# Shaping a minibinder around a tryptophan of a DUF3830 family protein

A tryptophan sits on a strand of our target, a DUF3830 family protein, offering a partner both a broad aromatic face and a hydrogen bond. Across it lies a 63-residue minibinder made of two helices. Every structure and binding outcome here is a computer prediction, with nothing measured at the bench.

Target sequence: MKYIVLKAREIGELKARLLTDKAPETCAKFWEALPLQVSLSTWGDELYGTIPVDIGAENPREEFEIGDIAYWLQGSGFCILYGRTPASTSDKPRLISPGNPLAKIEGDVSVFKGLRGLKLTVEREEE

Starting binder: NSLSREEAIDMLKGIFESLMEQIERHGFSEEEREEAIRGFEEFYDNVMEEVEEEEREEEEENQ

Folding the sequences together gives this model.
């Protein structure tokens, strides 16, 4: 199991498990690009931002679960999903356009609620 | 990193088409459709605000 750590002043540290079973190539390319500094914008209960990683479609979907992290194909984006977005038809997050599964946050995602943007460091978790 | 105005518009067009396809495919209620379209408008405004800021910075550099 490969883990990443999300670090920012506003949230502290959160771990997320890479979803290598769902999107192995996505996870491998993302892992190779770490560490990253990502500037994220808010869109409903989603924080998203472009990352310098070019990844093709792999098991894409629009609807995700709360606590998921997705790679947004059209914007090359790193997306943290913690509730409804403007595209949602339920309490589940829904991307504006398709994305690959990337990771699942292990921890309390309510820390993202109410943020108006976020500068985030993403690192590999060392064993 | 930053998109030109033309690149941003092309991206926004593709995103809108994808969203319209989602609305048709998944049978959004009228309320869900309206919310999704308002969400796109917000997203559009955010993208274009970044483009306009960059154009303003370029104009200042050319003064």
């Amino acid at each position: 199991m490969k883990y990443i750590v999300l670090k920012a002043r506003e949230i502290g540290e959160l771990k997320a498990r890479l979803l290598t079973d769902k999107a192995p190539e996505t996870c491998a390319k993302f892992w190779e690009a770490l560490p990253l500094q990502v500037s994220l914008s808010t869109w409903g209960d989603e924080l998203y931002g472009t990352i310098p990683v070019d990844i093709g479609a792999e098991n894409p979907r629009e609807e995700f679960e709360i606590g998921d992290i997705a790679y947004w194909l059209q914007g090359s984006g790193f997306c943290i999903l913690y509730g409804r977005t403007p595209a949602s038809t339920s309490d589940k997050p829904r991307l504006i356009s398709p994305g690959n599964p990337l990771a699942k946050i292990e921890g309390d995602v309510s820390v993202f609620k109410g943020l108006r943007g976020l500068k985030l460091t993403v690192e590999r978790e060392e064993e | 990193n930053s998109l030109s105005r033309e690149e941003a518009i092309d991206m926004l067009k593709g995103i809108f088409e994808s969203l319209m396809e989602q609305i048709e495919r998944h049978g959004f209620s009228e309320e869900e459709r309206e919310e999704a379209i308002r969400g796109f408008e917000e997203f559009y405004d955010n993208v274009m605000e970044e483009v306009e800021e960059e154009e303003r910075e370029e104009e200042e550099e050319n003064q």

The tryptophan is target W43. From the binder's second helix, the backbone of G39 hydrogen-bonds to it, while E42 and F43 rest against it. Binder F43 also meets target Y48, W72 and I96, and binder E35 forms a salt bridge with target R84. The first helix contributes I15, Q22 and R25. Each candidate is made from the working design, meaning the best one so far.

## The aromatic patch and its rim

Would I15T/H26F/E35F/N46W tighten or loosen the grip on the target? Loosen it greatly, by prediction. Binder I15 lies against target W72, Q74 and I96, and threonine offers them less nonpolar surface. E35F removes the charge that pairs with target R84, while H26F and N46W put large rings at lightly engaged positions. The candidate cannot be placed reliably on the target, and no one mutation can be blamed.

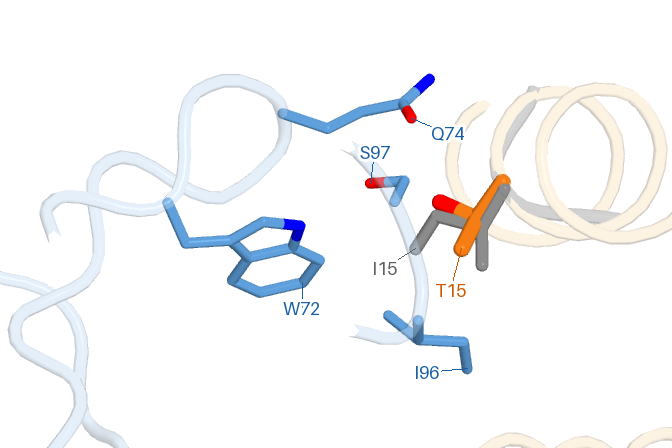
I15T overlaid on the earlier pose, with the old side chain gray, the new one orange, and target W72, Q74, I96 and S97 blue. These views use one predicted model apiece and draw its polar contacts as dashes; the discussion ignores those that don't recur across predictions.

Is Q22R/E35R/N46Q affinity-enhancing, affinity-reducing or affinity-neutral? Affinity-reducing, as computed. Binder Q22 leans on target E62 and hydrogen-bonds to target R94 and the backbone of L95 and I96. A longer, charged arginine may disturb that network, and E35R reverses the charge facing target R84. With the new geometry uncertain, these remain guesses.

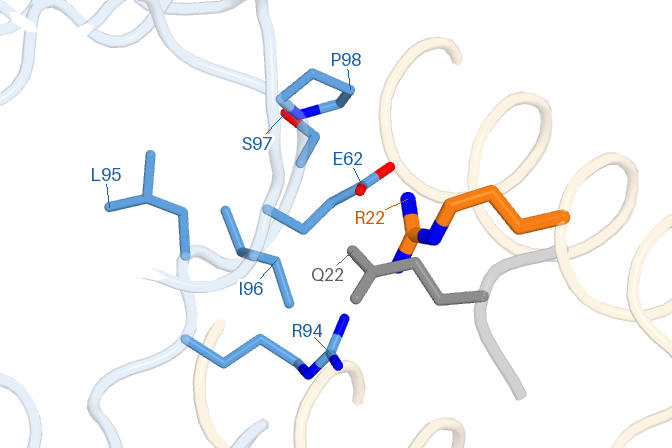
Q22R among target E62, R94, L95 and I96.

Would Q22R/E35D/G39P/N46S make a stronger or a weaker candidate for binding? Weaker, the prediction suggests, and no dependable structure emerges. Proline lacks the amide hydrogen that a helix needs, so it could distort the binder just where G39 bonds to target W43. The changes to binder Q22, E35 and N46 may add costs of their own.

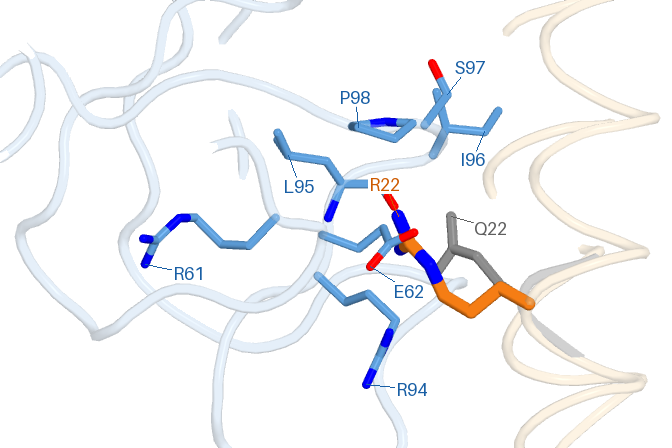
Q22R overlaid on the earlier pose, near target E62, R94, L95 and I96.

Where does G14F/G39P/E42P/F43H land relative to the working design? Far below it in predicted binding. Two prolines now interrupt the stretch of helix that meets target W43, and binder F43 gives way to a smaller, more polar ring. G14F adds bulk near target Q74. Damage to the second helix is a plausible cause, though there is no trustworthy complex to inspect.

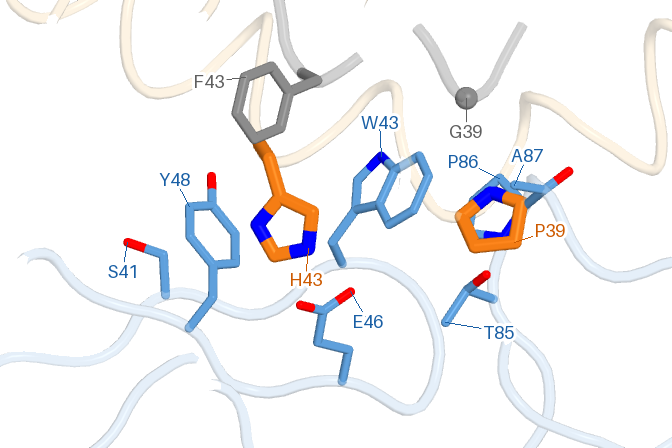
F43H and G39P overlaid on the earlier pose, with target W43, Y48, P86 and A87.

Is E42A/F43Y/N46K a stronger or weaker binder than the working design? Weaker, as modelled, with its placement unresolved. Alanine removes most of the side chain that binder E42 lays against target W43. Tyrosine keeps the ring of binder F43 but brings a hydroxyl into largely nonpolar surroundings, where it may lack a partner. Neither effect can be separated from that of N46K.

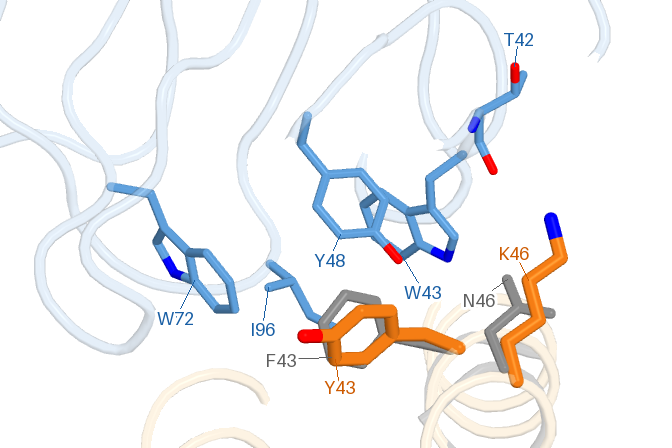
F43Y and N46K overlaid on the earlier pose, beside target T42, W43, Y48 and W72.

F43L alone: keep or toss? Toss, since predicted binding worsens. Here the cost belongs to a single position. Leucine is hydrophobic too, but it is smaller than phenylalanine and has no flat face. Although its position is uncertain, we can infer that spanning target W43, Y48, W72 and I96 takes more than a greasy side chain.

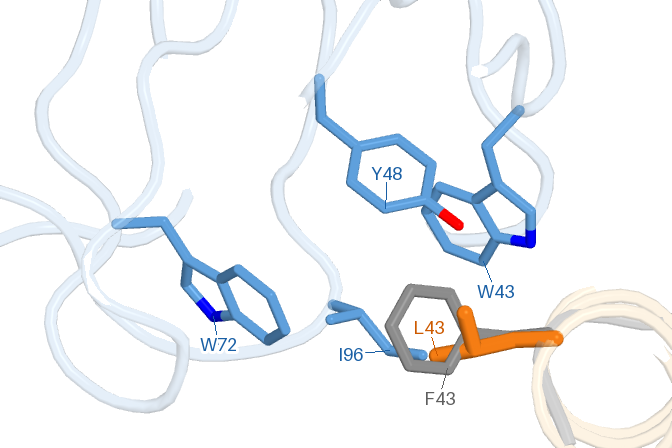
F43L overlaid on the earlier pose, amid target W43, Y48, W72 and I96.

Does M11Q/E42I/F43K tighten the hold or loosen it? It is predicted to loosen it sharply, leaving no clear binding arrangement. Lysine would put a charge among the target's aromatic rings, where shedding its water is likely to be costly. That makes F43K the leading suspect, although the binder also changes at M11, near target Q74, and at E42, beside target W43.

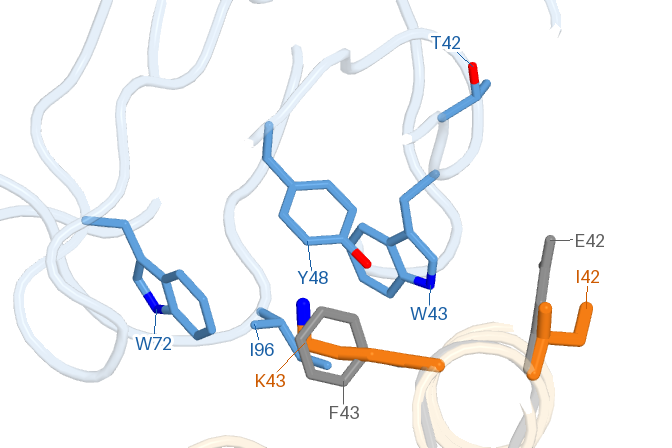
F43K and E42I overlaid on the earlier pose, with target T42, W43, Y48 and W72.

How should we categorise the effect of I15T/G39R/E42V on affinity? As strongly reducing, in the calculation. Having no side chain probably lets binder G39 come close to target W43, and arginine could crowd that approach. I15T again trims a nonpolar contact, and valine is a poor helix former. The complex is too uncertain to distinguish these explanations.

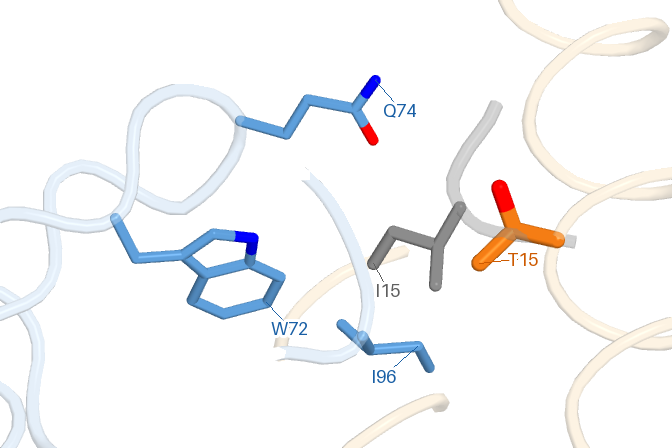
I15T facing target W72, Q74 and I96.

## The target's loop and the neighbouring strands

Would E17A/Q22R/A36L/E54N be a stronger or a weaker candidate? Stronger, it seems from the prediction, and it becomes the working design. Binder A36 had a backbone hydrogen bond with target P86, whereas L36 settles against target A87. Binder R22 exchanges glutamine's hydrogen bonds for a salt bridge with target E62, despite the positive target R94 nearby. Binder positions 17 and 54 have no lasting contact before or after.

Elsewhere, binder M11 gains contact with target Q74, while binder R25, E32 and E35 lose their respective contacts with target E62, T89 and P86. Leucine's added nonpolar surface may help reseat the binder, but no mutation is isolated, and Q22R has already appeared in weaker candidates.

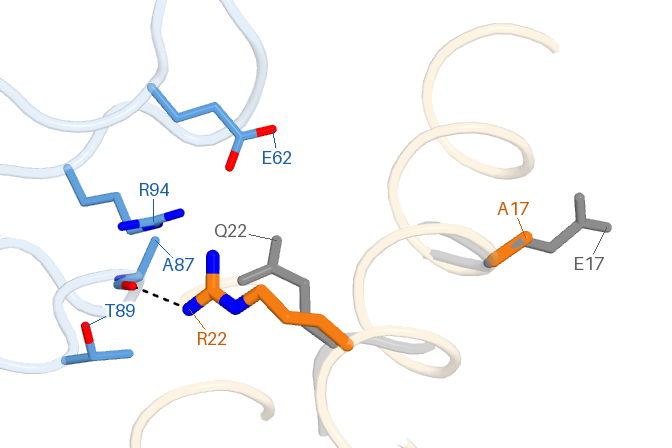
Q22R and E17A, with the old binder overlaid on the new pose and target E62, A87, T89 and R94 drawn.

Where does E32D land against the working design? On par in computed binding, so it is not carried forward. Binder E32 no longer has a steady partner, and the shorter aspartate only grazes target R84. Exchanging acids at this fringe apparently changes little.

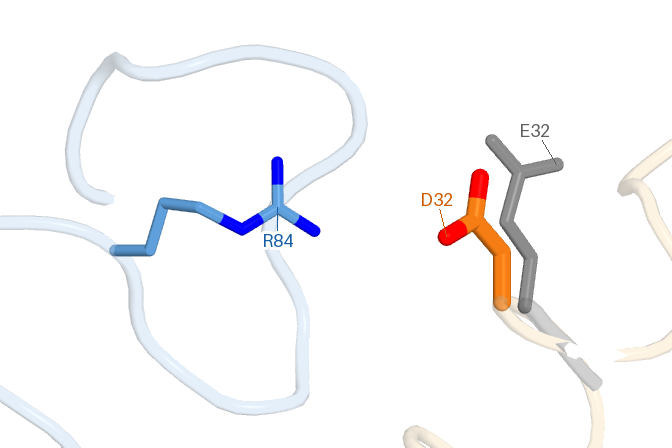
E32D near target R84.

Does F43L, made on this working design, give a stronger or weaker binder? A much weaker one, by prediction, with no reliable fit to the target. The phenylalanine it replaces still spans target W43, Y48, W72 and I96. Losing ground with the same lone mutation in two backgrounds is good evidence that the ring matters.

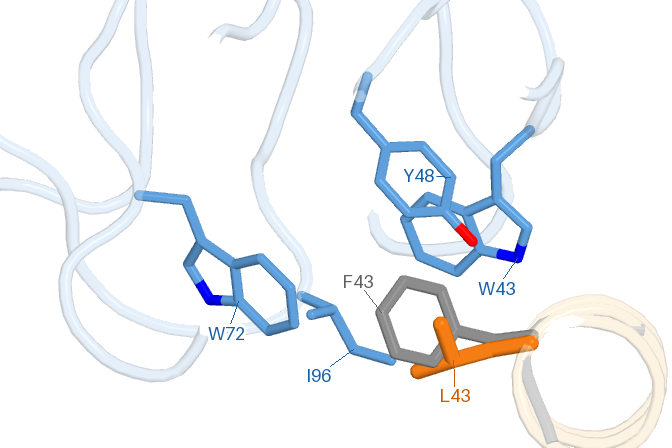
F43L overlaid on the earlier pose, surrounded by target W43, Y48, W72 and I96.

M11R/R22L/E35R/F43L: keep or toss? Toss, as modelled binding falls steeply. M11R puts a charge where methionine lies against target W72 and Q74, while R22L and E35R remove the salt-bridge partners of target E62 and R84. The new contacts cannot be read, and since F43L alone causes a large drop, we learn little about its companions.

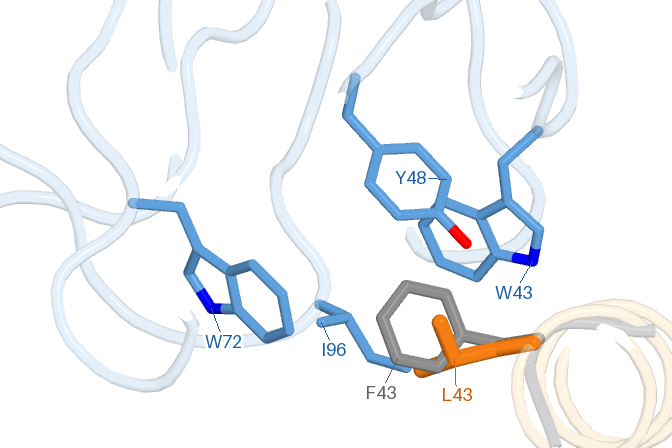
F43L from this combination, overlaid on the earlier pose beside target W43, Y48, W72 and I96.

Would L19I/E35K/E42Q tighten or loosen the grip? Likely neither, by prediction, and the working design stays. Binder I19 skims target I96 just as leucine did. Binder K35 gives up the salt bridge and sets a positive charge near target R84, while binder Q42 trades contact with target W43 for a hydrogen bond to the backbone of target T42. Either these effects offset one another or each is small.

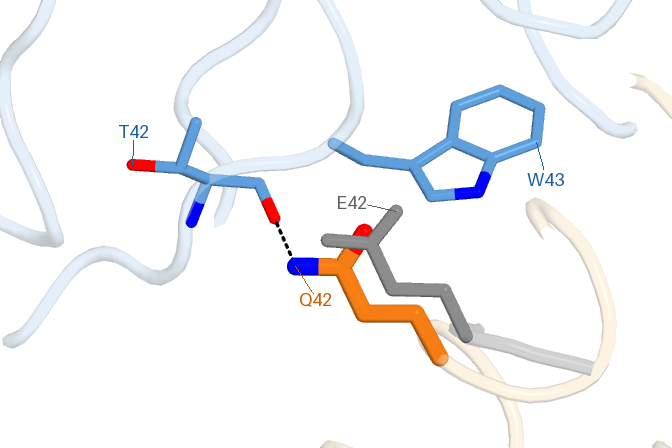
E42Q beside target T42 and W43.

Does L19F/F28L/L36E/E42D enhance affinity, reduce it or leave it alone? It reduces computed affinity severely, and the binder finds no convincing seat. L36E replaces a nonpolar contact at target A87 with a charge, and E42D shortens the side chain beside target W43. Binder L19 and F28 only brush the target, so changing them may matter more to the binder's own fold. Any of these could contribute.

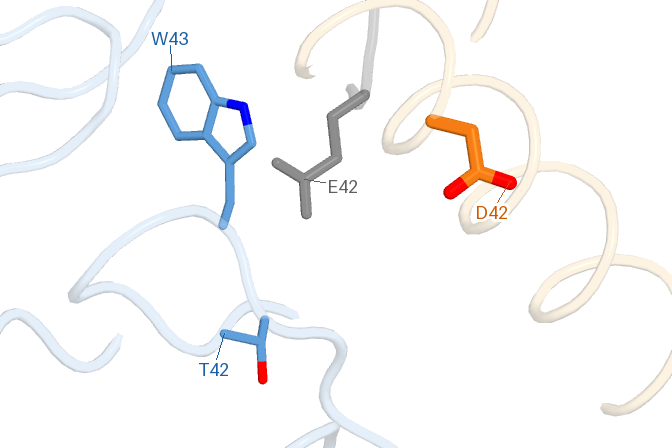
E42D next to target T42 and W43.

Is E35D alone a stronger or a weaker candidate for binding? Weaker, the calculation suggests. Aspartate keeps the charge but is one carbon shorter, and it loses the salt bridge to target R84, making only slight contact with target P86. Yet lysine also lost that bridge, in a candidate that held level. Reach may therefore matter more here than the sign of the charge.

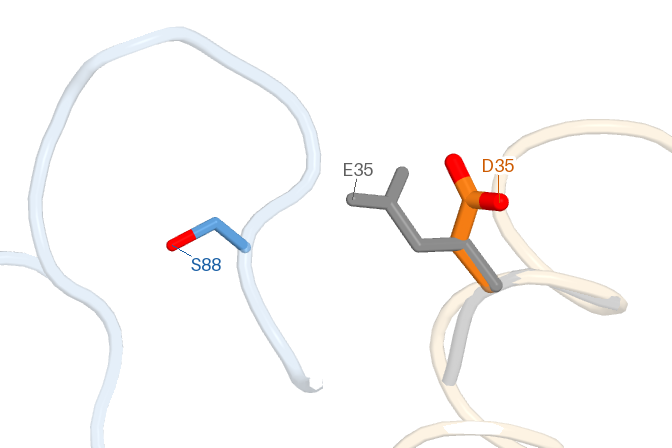
E35D near target S88, with the old binder overlaid on the new pose.

Where does G14S/E35R/F40W land relative to the working design? Above it in predicted binding, so all three mutations go forward. Binder S14 now brushes target Q74, and binder W40 touches target I96 as lightly as phenylalanine did. Binder R35 replaces the salt bridge to target R84 with a pairing of like charges. These contacts do not explain the gain. Arginine's reach or tryptophan's bulk might help, but neither is tested alone.

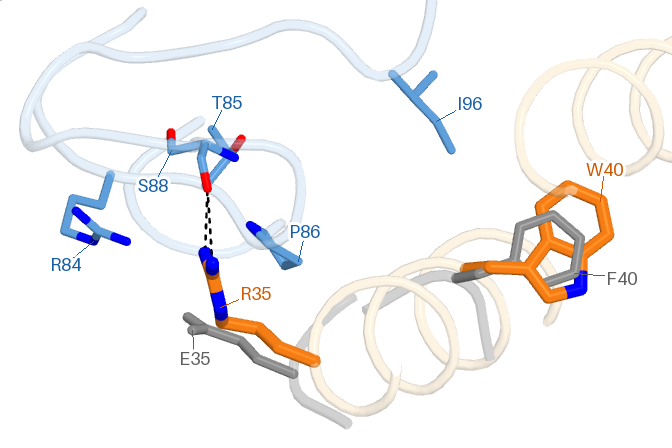
E35R and F40W with target R84, P86, S88 and I96.

## Along the helices toward the binder's termini

Is N1Q/M11W/R35W/N46S a stronger or weaker binder than the working design? Far weaker, as modelled. Binder N46, only loosely engaged at the start, by now hydrogen-bonds to target Y48 and the backbone of target T42, and serine may be too short to do so. Rigid tryptophans may also fit poorly where binder M11 meets target W72 and Q74, or beside target R84. Binder N1 is peripheral. Without a settled structure, the cause stays open.

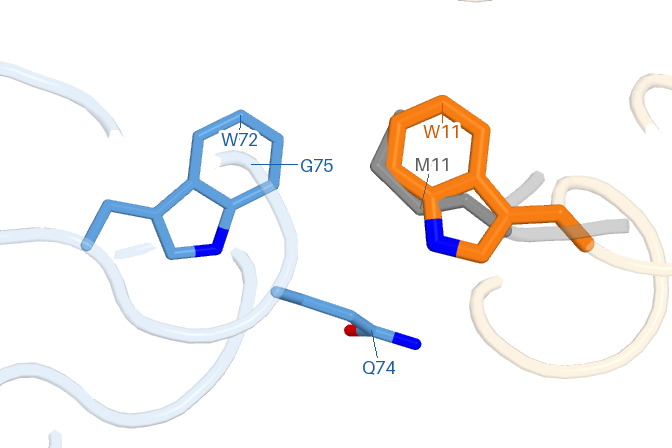
M11W beside target W72, Q74 and G75.

E60A: keep or toss, binding-wise? Keep, because predicted binding improves, and this becomes the working design. Neither glutamate nor alanine makes steady contact with the target from here. Far away, binder R22 gains a hydrogen bond to the backbone of target A87 and comes to rest against target R94. Alanine might steady the helix or ease repulsion in the acidic tail, but no local contact accounts for the result.

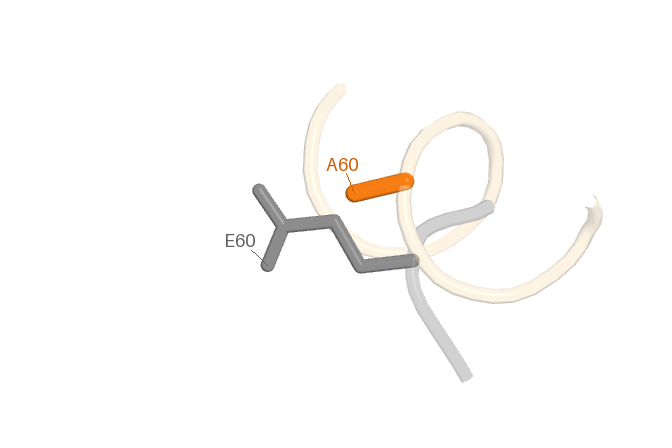
E60A, with no target residue close enough to be drawn.

Would E32S/G39L/N46E tighten or loosen the grip on the target? Loosen it greatly, by prediction, with no well-defined complex. Binder E32 has no steady contact to lose, so suspicion falls on the other mutations. Leucine may obstruct the approach of binder G39 to target W43, and glutamate cannot donate a side-chain hydrogen bond to the backbone of target T42 as asparagine can.

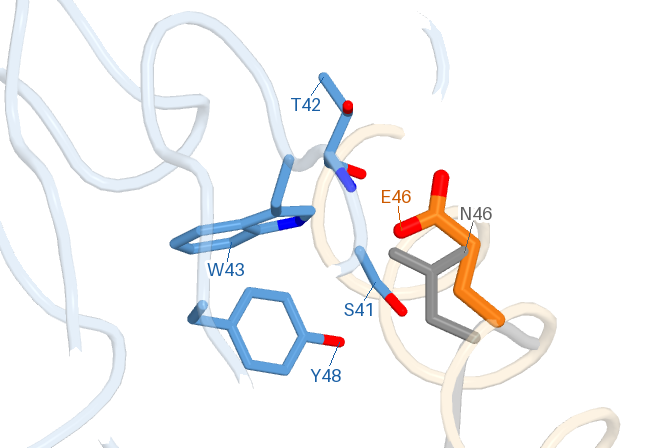
N46E overlaid on the earlier pose, near target S41, T42, W43 and Y48.

## The whole interface

The best design overall carries G14S/E17A/Q22R/E35R/A36L/F40W/E54N/E60A. Its predicted binding is far better than that of the start, and its interface is modelled with confidence.

Final binder: NSLSREEAIDMLKSIFASLMERIERHGFSEEERERLIRGWEEFYDNVMEEVEENEREEEAENQ

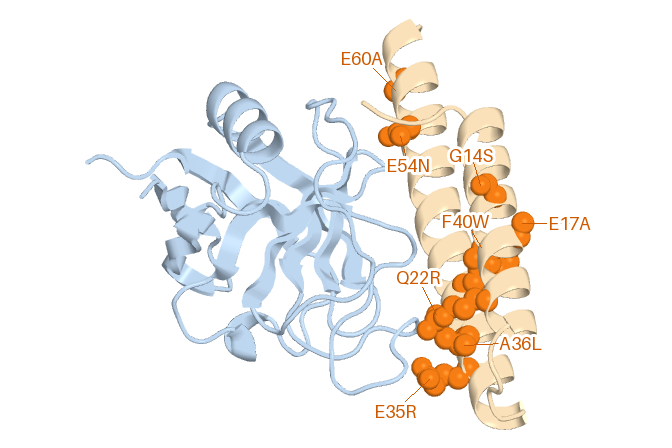
The final complex, with the target pale blue, the binder pale orange and the side chains that differ from the start as orange spheres.

So what does this target want from a binder? Most clearly, the predictions favor phenylalanine at binder position 43, against target W43, Y48, W72 and I96. On evidence from combined mutations, they also favor glycine at binder 39 for a close approach to target W43, nonpolar M11 and I15 beside target Q74, and asparagine at binder 46 to bond with target T42 and Y48.

Along the target's loop, the favored design sets binder L36 against target A87 and binder F28 against target T89. Binder R22 hydrogen-bonds to the target backbone at A87, and binder R35 does so at P86 and S88. Long, flexible hydrogen-bond donors thus seem to suit this loop, even with the target's own arginines close by.

The predictions argue directly against leucine at binder 43 and a short aspartate at 35. More tentatively, they discourage other replacements of F43, proline or bulk at 39, threonine at 15, aromatic rings at 35 and an acid at 36.